User: The target is D-aminoacyl-tRNA deacylase from Listeria innocua serovar 6a.

Target sequence: MRVLLQRCYEASVRVEGEIISEIAGGLCLLVGFTHSDTEETVEYMAKKIIGLRVFEDESEKMNISLAERGGAILSVSQFTLYADVSRGKRPSFTKSAPGEKAEGLYNLFNNKLSDAGFIVETGVFGAFMDVKIVNNGPVTIMLDSEEMRK

Starting minibinder: GITRTVRDLQVSPEISKRVVLLKRPKGSRVVVFIYRGDRQLPGEMQPVPNEEAEESFAAVEAAARQ

Predicted starting complex, target first:
């Protein structure tokens, strides 16, 4: 499971010319799944993100979580996080989980964040989306469950 | 459907705000974007019940004006 986490001043999803979700601060998460991902993988990743301290305290050190600072989460399904570009100029996506599995795990992930008390905004799974992100910092962190669960 | 209502505010010579009501069947949101000149600052967001959306929007707009 891969999550590209960006701290944002704002983020939004537009589908067919219409803004369907937007946030004015917090985290934008691009979320991708691989074939070996399970519900346990999702629980691990959600717990990690819930506690992650990526906001500065009064001493300008990253000691503050989203829960402590306040803000919302925009969660966007992004299977292309599992793009393989090692074998040519056209990306391969064979490492990305099938649509049905990916959607189920994505919904579980969003539910875990929402159950923890966060406002969770989403895109539309499988749709073409215009995703606007104004990165705050910038701060961009790649979380990969296979790297984290050594 | 979805409706999106926007109010642009000049709160002081340097501070401007955009207050948005995003009204949706799934639940409405009031979103506040904050700017100092051309620079964006961290904003605010709250979920609101659909039946309270316009009242909440008006209250947030009034608070944003000071």

Advisor: Every structure and outcome here comes from a computational prediction of the interface, and none is confirmed by experiment.

User: What does R24E do to the starting binder?

Advisor: Computed binding goes down sharply. The binder's loop residue R24 forms a salt bridge with target E121 and a hydrogen bond to the backbone of target I20. The mutant has no reliable docking position, probably because glutamate turns the attraction to E121 into repulsion. The starting design remains the current lead.

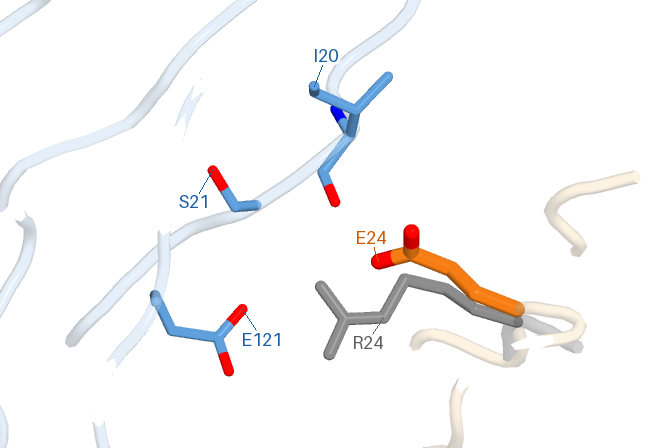
R24E is overlaid on the earlier pose, with the old side chain gray, the new one orange and target I20, S21 and E121 blue. Throughout, dashed lines are the polar contacts of just the one model drawn; only those that persist from model to model count as bonds in the text.

User: What about L22V?

Advisor: This mutant is predicted to bind far more weakly. L22, on the binder's second strand, rests against target S21, and with valine the complex becomes uncertain. The shorter side chain may not reach across.

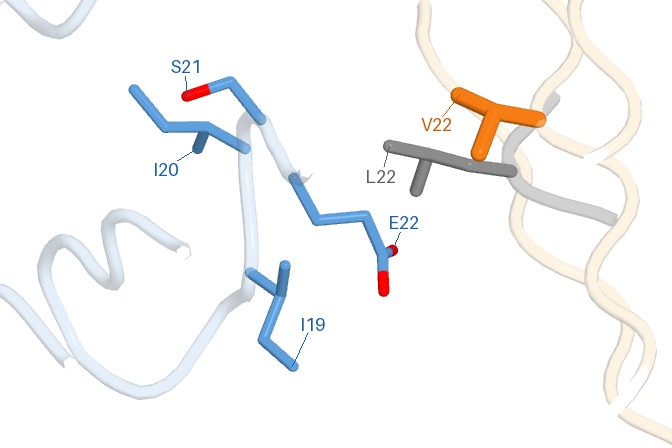
L22V is shown beside target I19, I20, S21 and E22.

User: How does M45R fare?

Advisor: It is predicted to be strongly deleterious. M45, on the binder's fourth strand, lies against target I23, I119 and E121. Arginine could in principle pair with E121, yet no convincing complex emerges. The two isoleucines probably make poor neighbors for a charge.

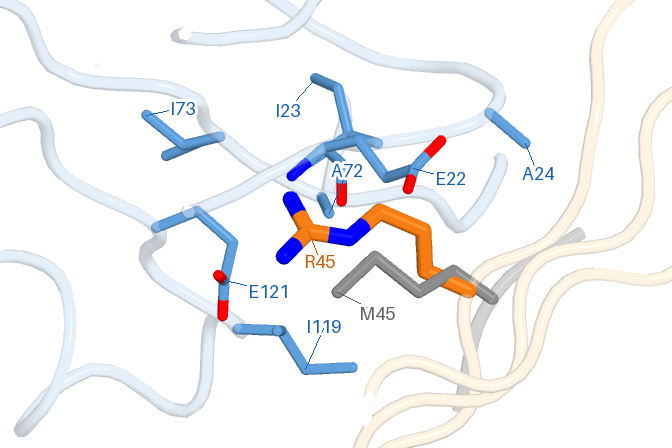
M45R is overlaid on the earlier pose near target I23, A72, I119 and E121.

User: And L22Y?

Advisor: It is far inferior by the score. Leucine's contact with target S21 gives way to an uncertain placement of the whole binder. Taken with the valine result, this suggests a site that suits leucine's shape over both a shorter branch and a bulky ring.

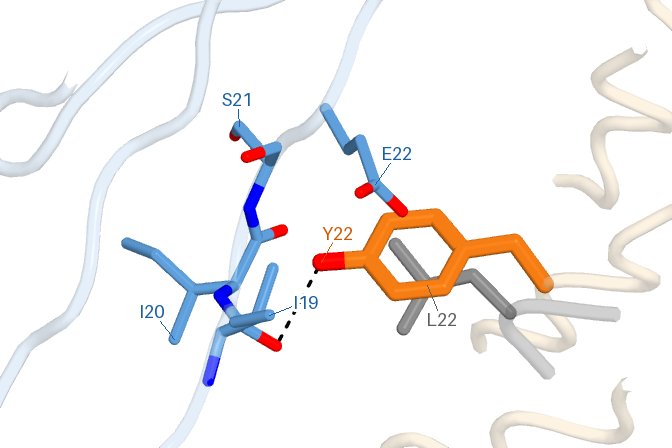
L22Y appears with target I19, I20, S21 and E22.

User: What happens with M45Q?

Advisor: Computed binding falls steeply. Glutamine is uncharged and close to methionine in size, but the binder no longer docks dependably. Both replacements at this position suggest that target I23 and I119 prefer a nonpolar partner.

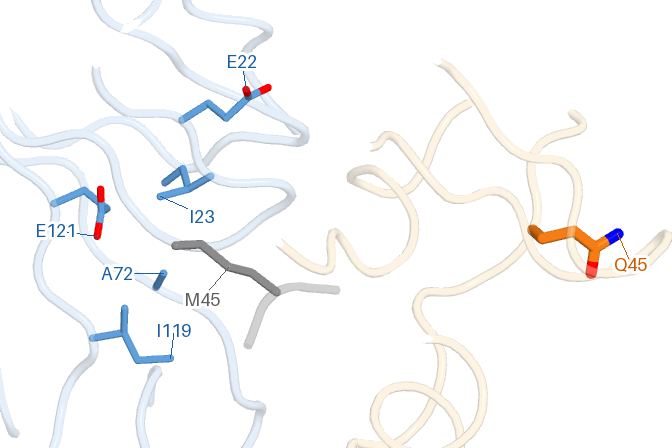
M45Q is laid onto the earlier pose among target I23, A72, I119 and E121.

User: What does V20Y do?

Advisor: The mutant is predicted to bind much more weakly. Binder V20, on the second strand, only grazes target E22, and tyrosine leaves the binding mode unresolved. The ring may crowd its neighbors, though the contacts do not establish that.

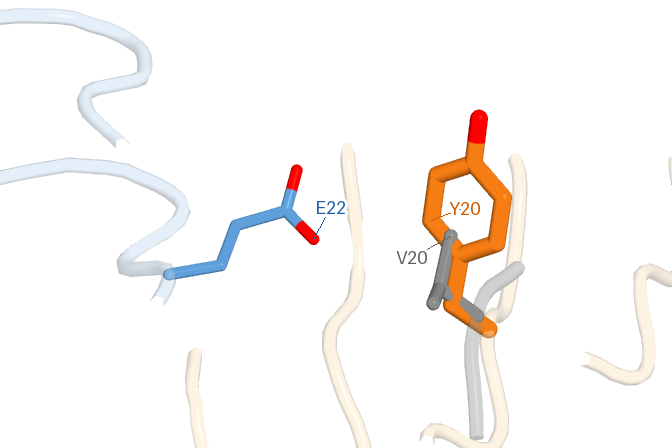
V20Y is shown next to target E22.

User: How about R39M?

Advisor: It is predicted to be highly deleterious. R39 sits in a binder loop and just brushes target Y9, yet the mutant cannot be placed with confidence. So faint a contact does not explain the loss, although the positive charge might matter at longer range.

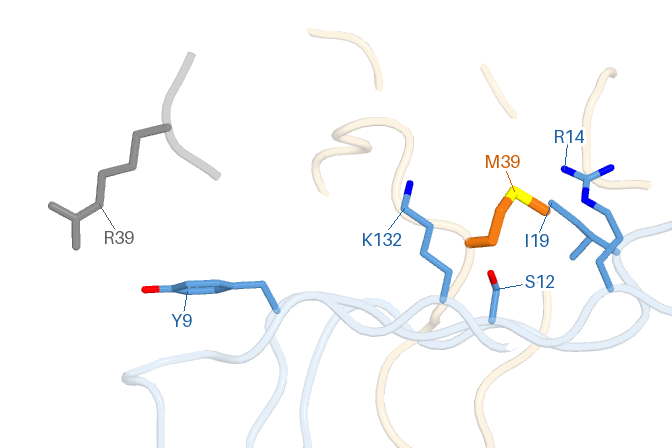
R39M is overlaid on the earlier pose near target Y9, S12, R14, I19 and K132.

User: And Q40M?

Advisor: Computed binding goes up. The binder's loop residue Q40 lies against target Y9 and E10 and hydrogen-bonds to E10. Methionine gives up that bond, keeps both neighbors and also reaches target V134, while binder P42 loses its packing against Y9. Broader nonpolar contact appears to outweigh these losses. This mutant becomes the current lead.

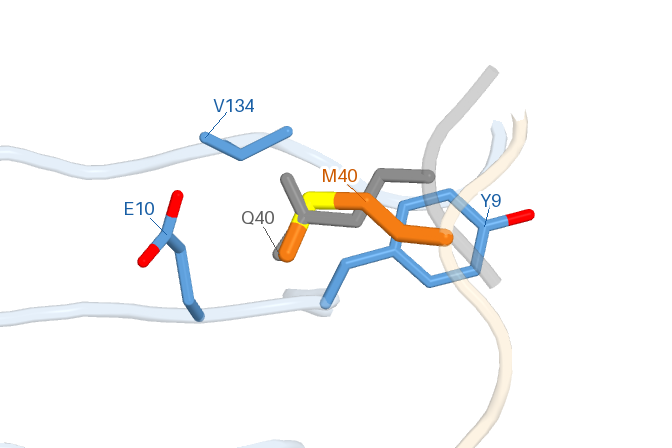
Q40M is shown with target Y9, E10 and V134.

User: What does P42L do on that background?

Advisor: It is inferior by the score. In its binder loop, P42 lightly touches target A24 and R69, whereas leucine presses against target G25 and R69. Binder R24 also gains a hydrogen bond to target S21, and binder M45 reaches target A72. These gains do not account for the decline; perhaps proline's rigidity helps shape the loop.

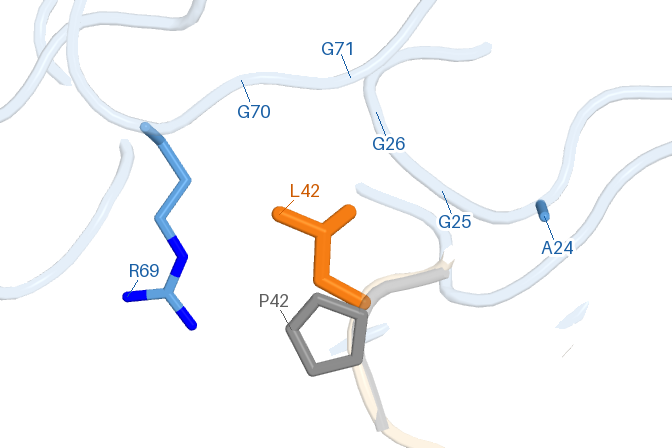
P42L appears beside target A24, G25 and R69.

User: What about R4A?

Advisor: Computed binding drops a long way. R4, on the binder's first strand, leans on target I19 and forms a salt bridge with target E22. Alanine has neither the reach nor the charge, which may be why no trustworthy complex is found.

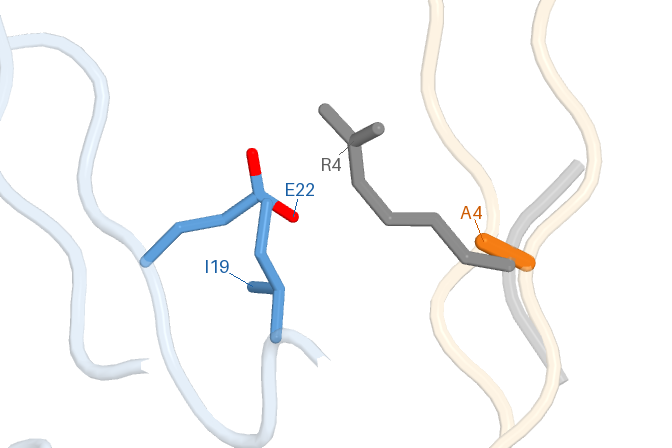
R4A is laid onto the earlier pose by target I19 and E22.

User: How does R24Y compare with the current lead?

Advisor: It is predicted to bind far more weakly. Tyrosine keeps the hydrogen bond to the target's I20 backbone but replaces the salt bridge to target E121 with a hydrogen bond. A neutral donor seems a poor substitute for a positive charge here.

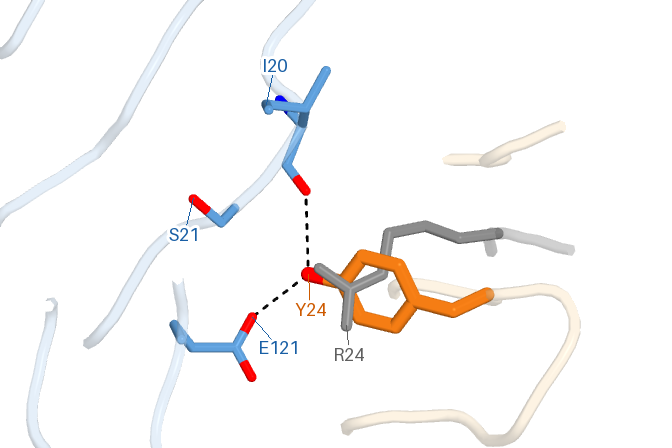
R24Y is shown with target I20, S21 and E121.

User: And R24S?

Advisor: This edit is predicted to be strongly deleterious. Serine, presumably too short, holds neither of arginine's links to target I20 and E121. Binder R29 takes over the bond to the I20 backbone, apparently without compensating, and binder M40 loses touch with target V134.

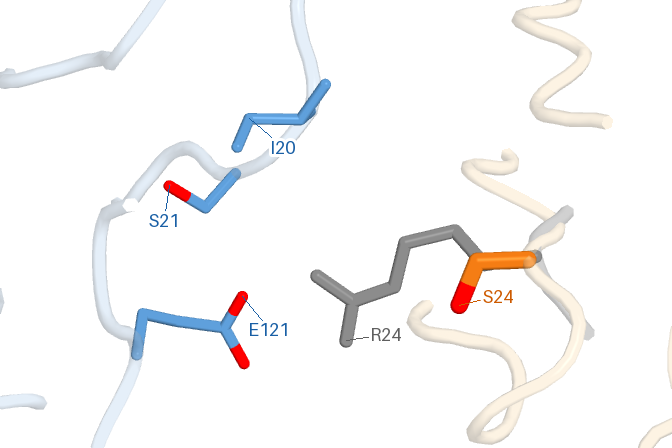
R24S appears near target I20, S21 and E121.

User: What happens with F33Q?

Advisor: The mutant is much inferior by the score. F33, on the binder's third strand, covers target E10, E22, I23 and A24. Glutamine instead hydrogen-bonds to E10 and E22. The backbone bond between binder G43 and target A24 disappears, as does binder M45's contact with target E121. The flat ring likely seats this region in a way the new polar bonds cannot.

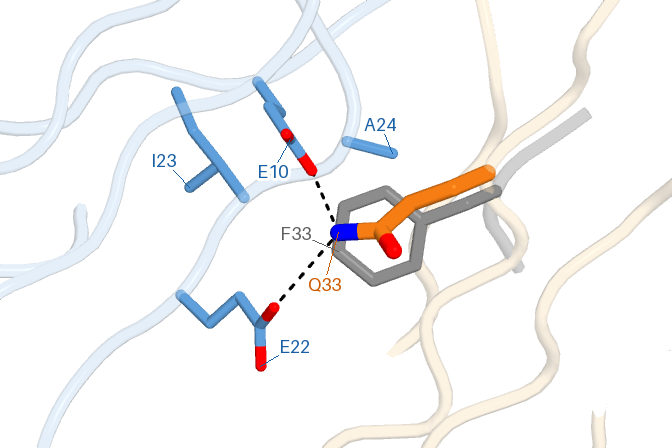
F33Q is shown against target E10, E22, I23 and A24.

User: What does V31I do?

Advisor: It is predicted to be neutral. V31, on the binder's third strand, touches target A24. Isoleucine adds contact with target E22 to no clear benefit, so the current lead keeps valine.

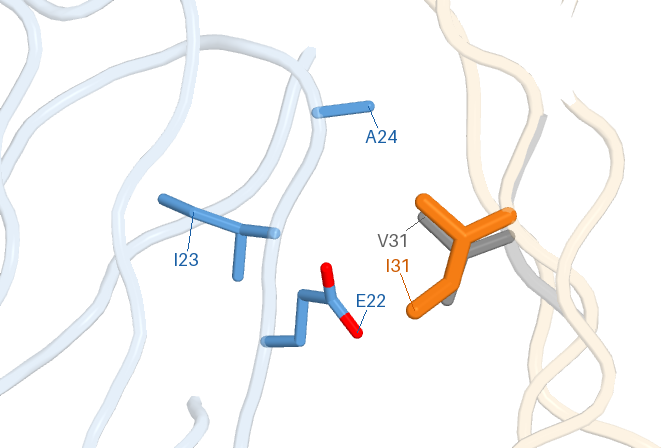
V31I appears with target E22, I23 and A24.

User: How about M40Y?

Advisor: This mutant is predicted to bind more tightly. Tyrosine meets the same target residues as methionine, Y9, E10 and V134, so new partners do not explain the gain. A broad, rigid ring may simply fit that surface more closely. The current lead now carries Y40.

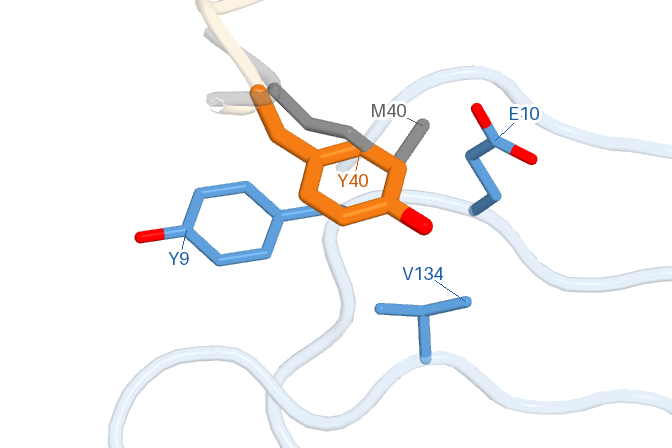
M40Y is shown beside target Y9, E10 and V134.

User: With Y40 in place, what does R24Y do?

Advisor: Computed binding again goes down sharply. Tyrosine hydrogen-bonds to the target's I20 backbone and to E121, and now also rests against E121. Binder V20 and R29 gain contact with target E22 and I119, respectively. The extra packing seemingly cannot replace the salt bridge.

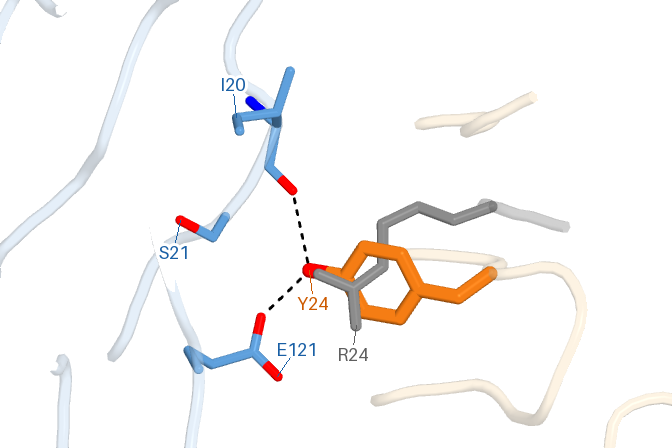
R24Y is drawn with target I20, S21 and E121.

User: And R4K?

Advisor: It is far inferior by the score. Lysine keeps the charge, but the arrangement in which arginine meets target I19 and E22 is no longer reliably predicted. As alanine also fares poorly, the site probably depends on arginine's length and its forked hydrogen-bonding tip.

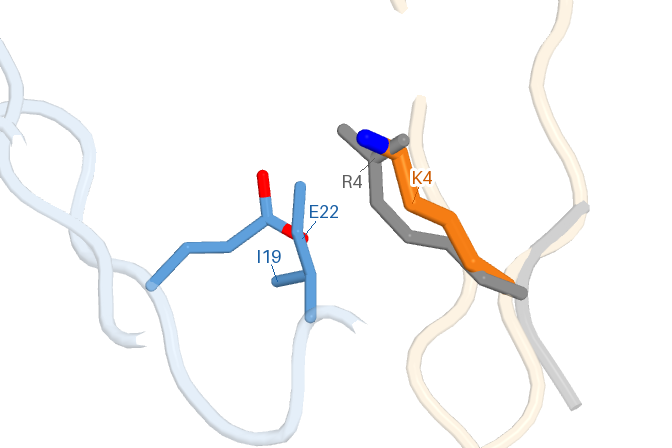
R4K is overlaid on the earlier pose near target I19 and E22.

User: What about V31L?

Advisor: It is predicted to be beneficial. Where valine touches only target A24, leucine spans target E22, I23 and A24, and binder M45 gains contact with target A72. Leucine branches farther from the backbone than isoleucine, which may let it reach I23, although isoleucine is assessed with M40 rather than Y40. V31L joins the current lead.

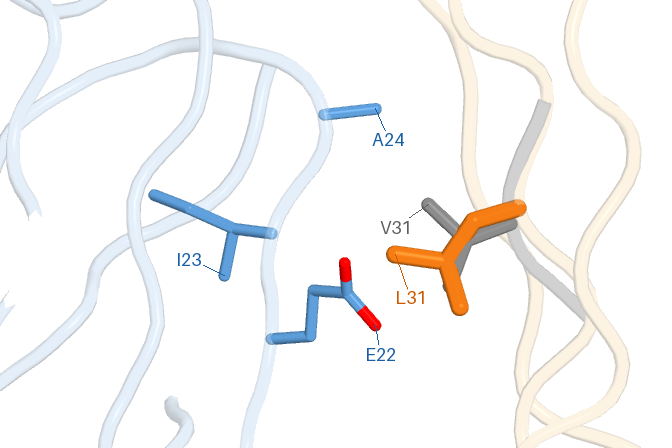
V31L is shown against target E22, I23 and A24.

User: Which design comes out best overall?

Advisor: The one carrying V31L+Q40Y relative to the start. It is predicted to bind far more tightly than the starting binder, with a confidently modelled interface.

Final sequence: GITRTVRDLQVSPEISKRVVLLKRPKGSRVLVFIYRGDRYLPGEMQPVPNEEAEESFAAVEAAARQ

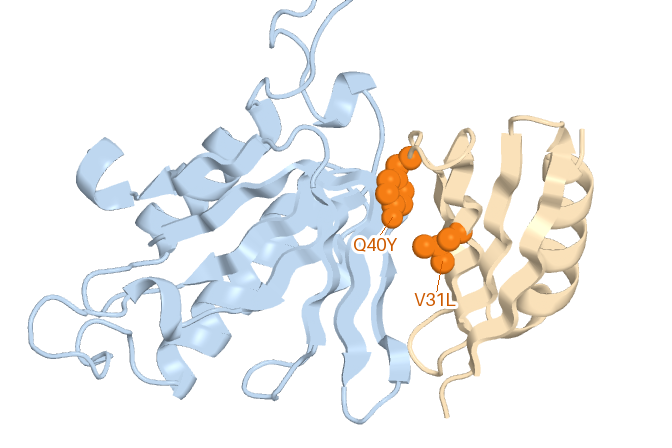
The whole final complex shows the target in pale blue and the binder in pale orange, with the side chains changed by V31L+Q40Y as orange spheres.

User: What does this target want from a binder?

Advisor: The predictions favor nonpolar packing along the target's strands, supported by arginines facing its glutamates. On the binder, that means R4 for target E22 and R24 for target E121 and the I20 backbone. For packing, they favor binder L31 and F33 over the target stretch from E22 to A24, binder L22 against target S21, and binder M45 against target I23, A72 and I119. At binder position 40, facing target Y9, E10 and V134, tyrosine ranks above methionine, and methionine above glutamine. The modelled interface also includes a salt bridge from binder R29 to target E121 and a backbone bond from binder G43 to target A24, though no edit tests either directly.

The predictions disfavor replacing R24 with a neutral or acidic residue, exchanging R4 even for lysine, and putting polar side chains at binder positions 33 or 45. They also argue against tyrosine at 20 or 22 and valine at 22, and for keeping R39 and P42 despite their light contact with the target.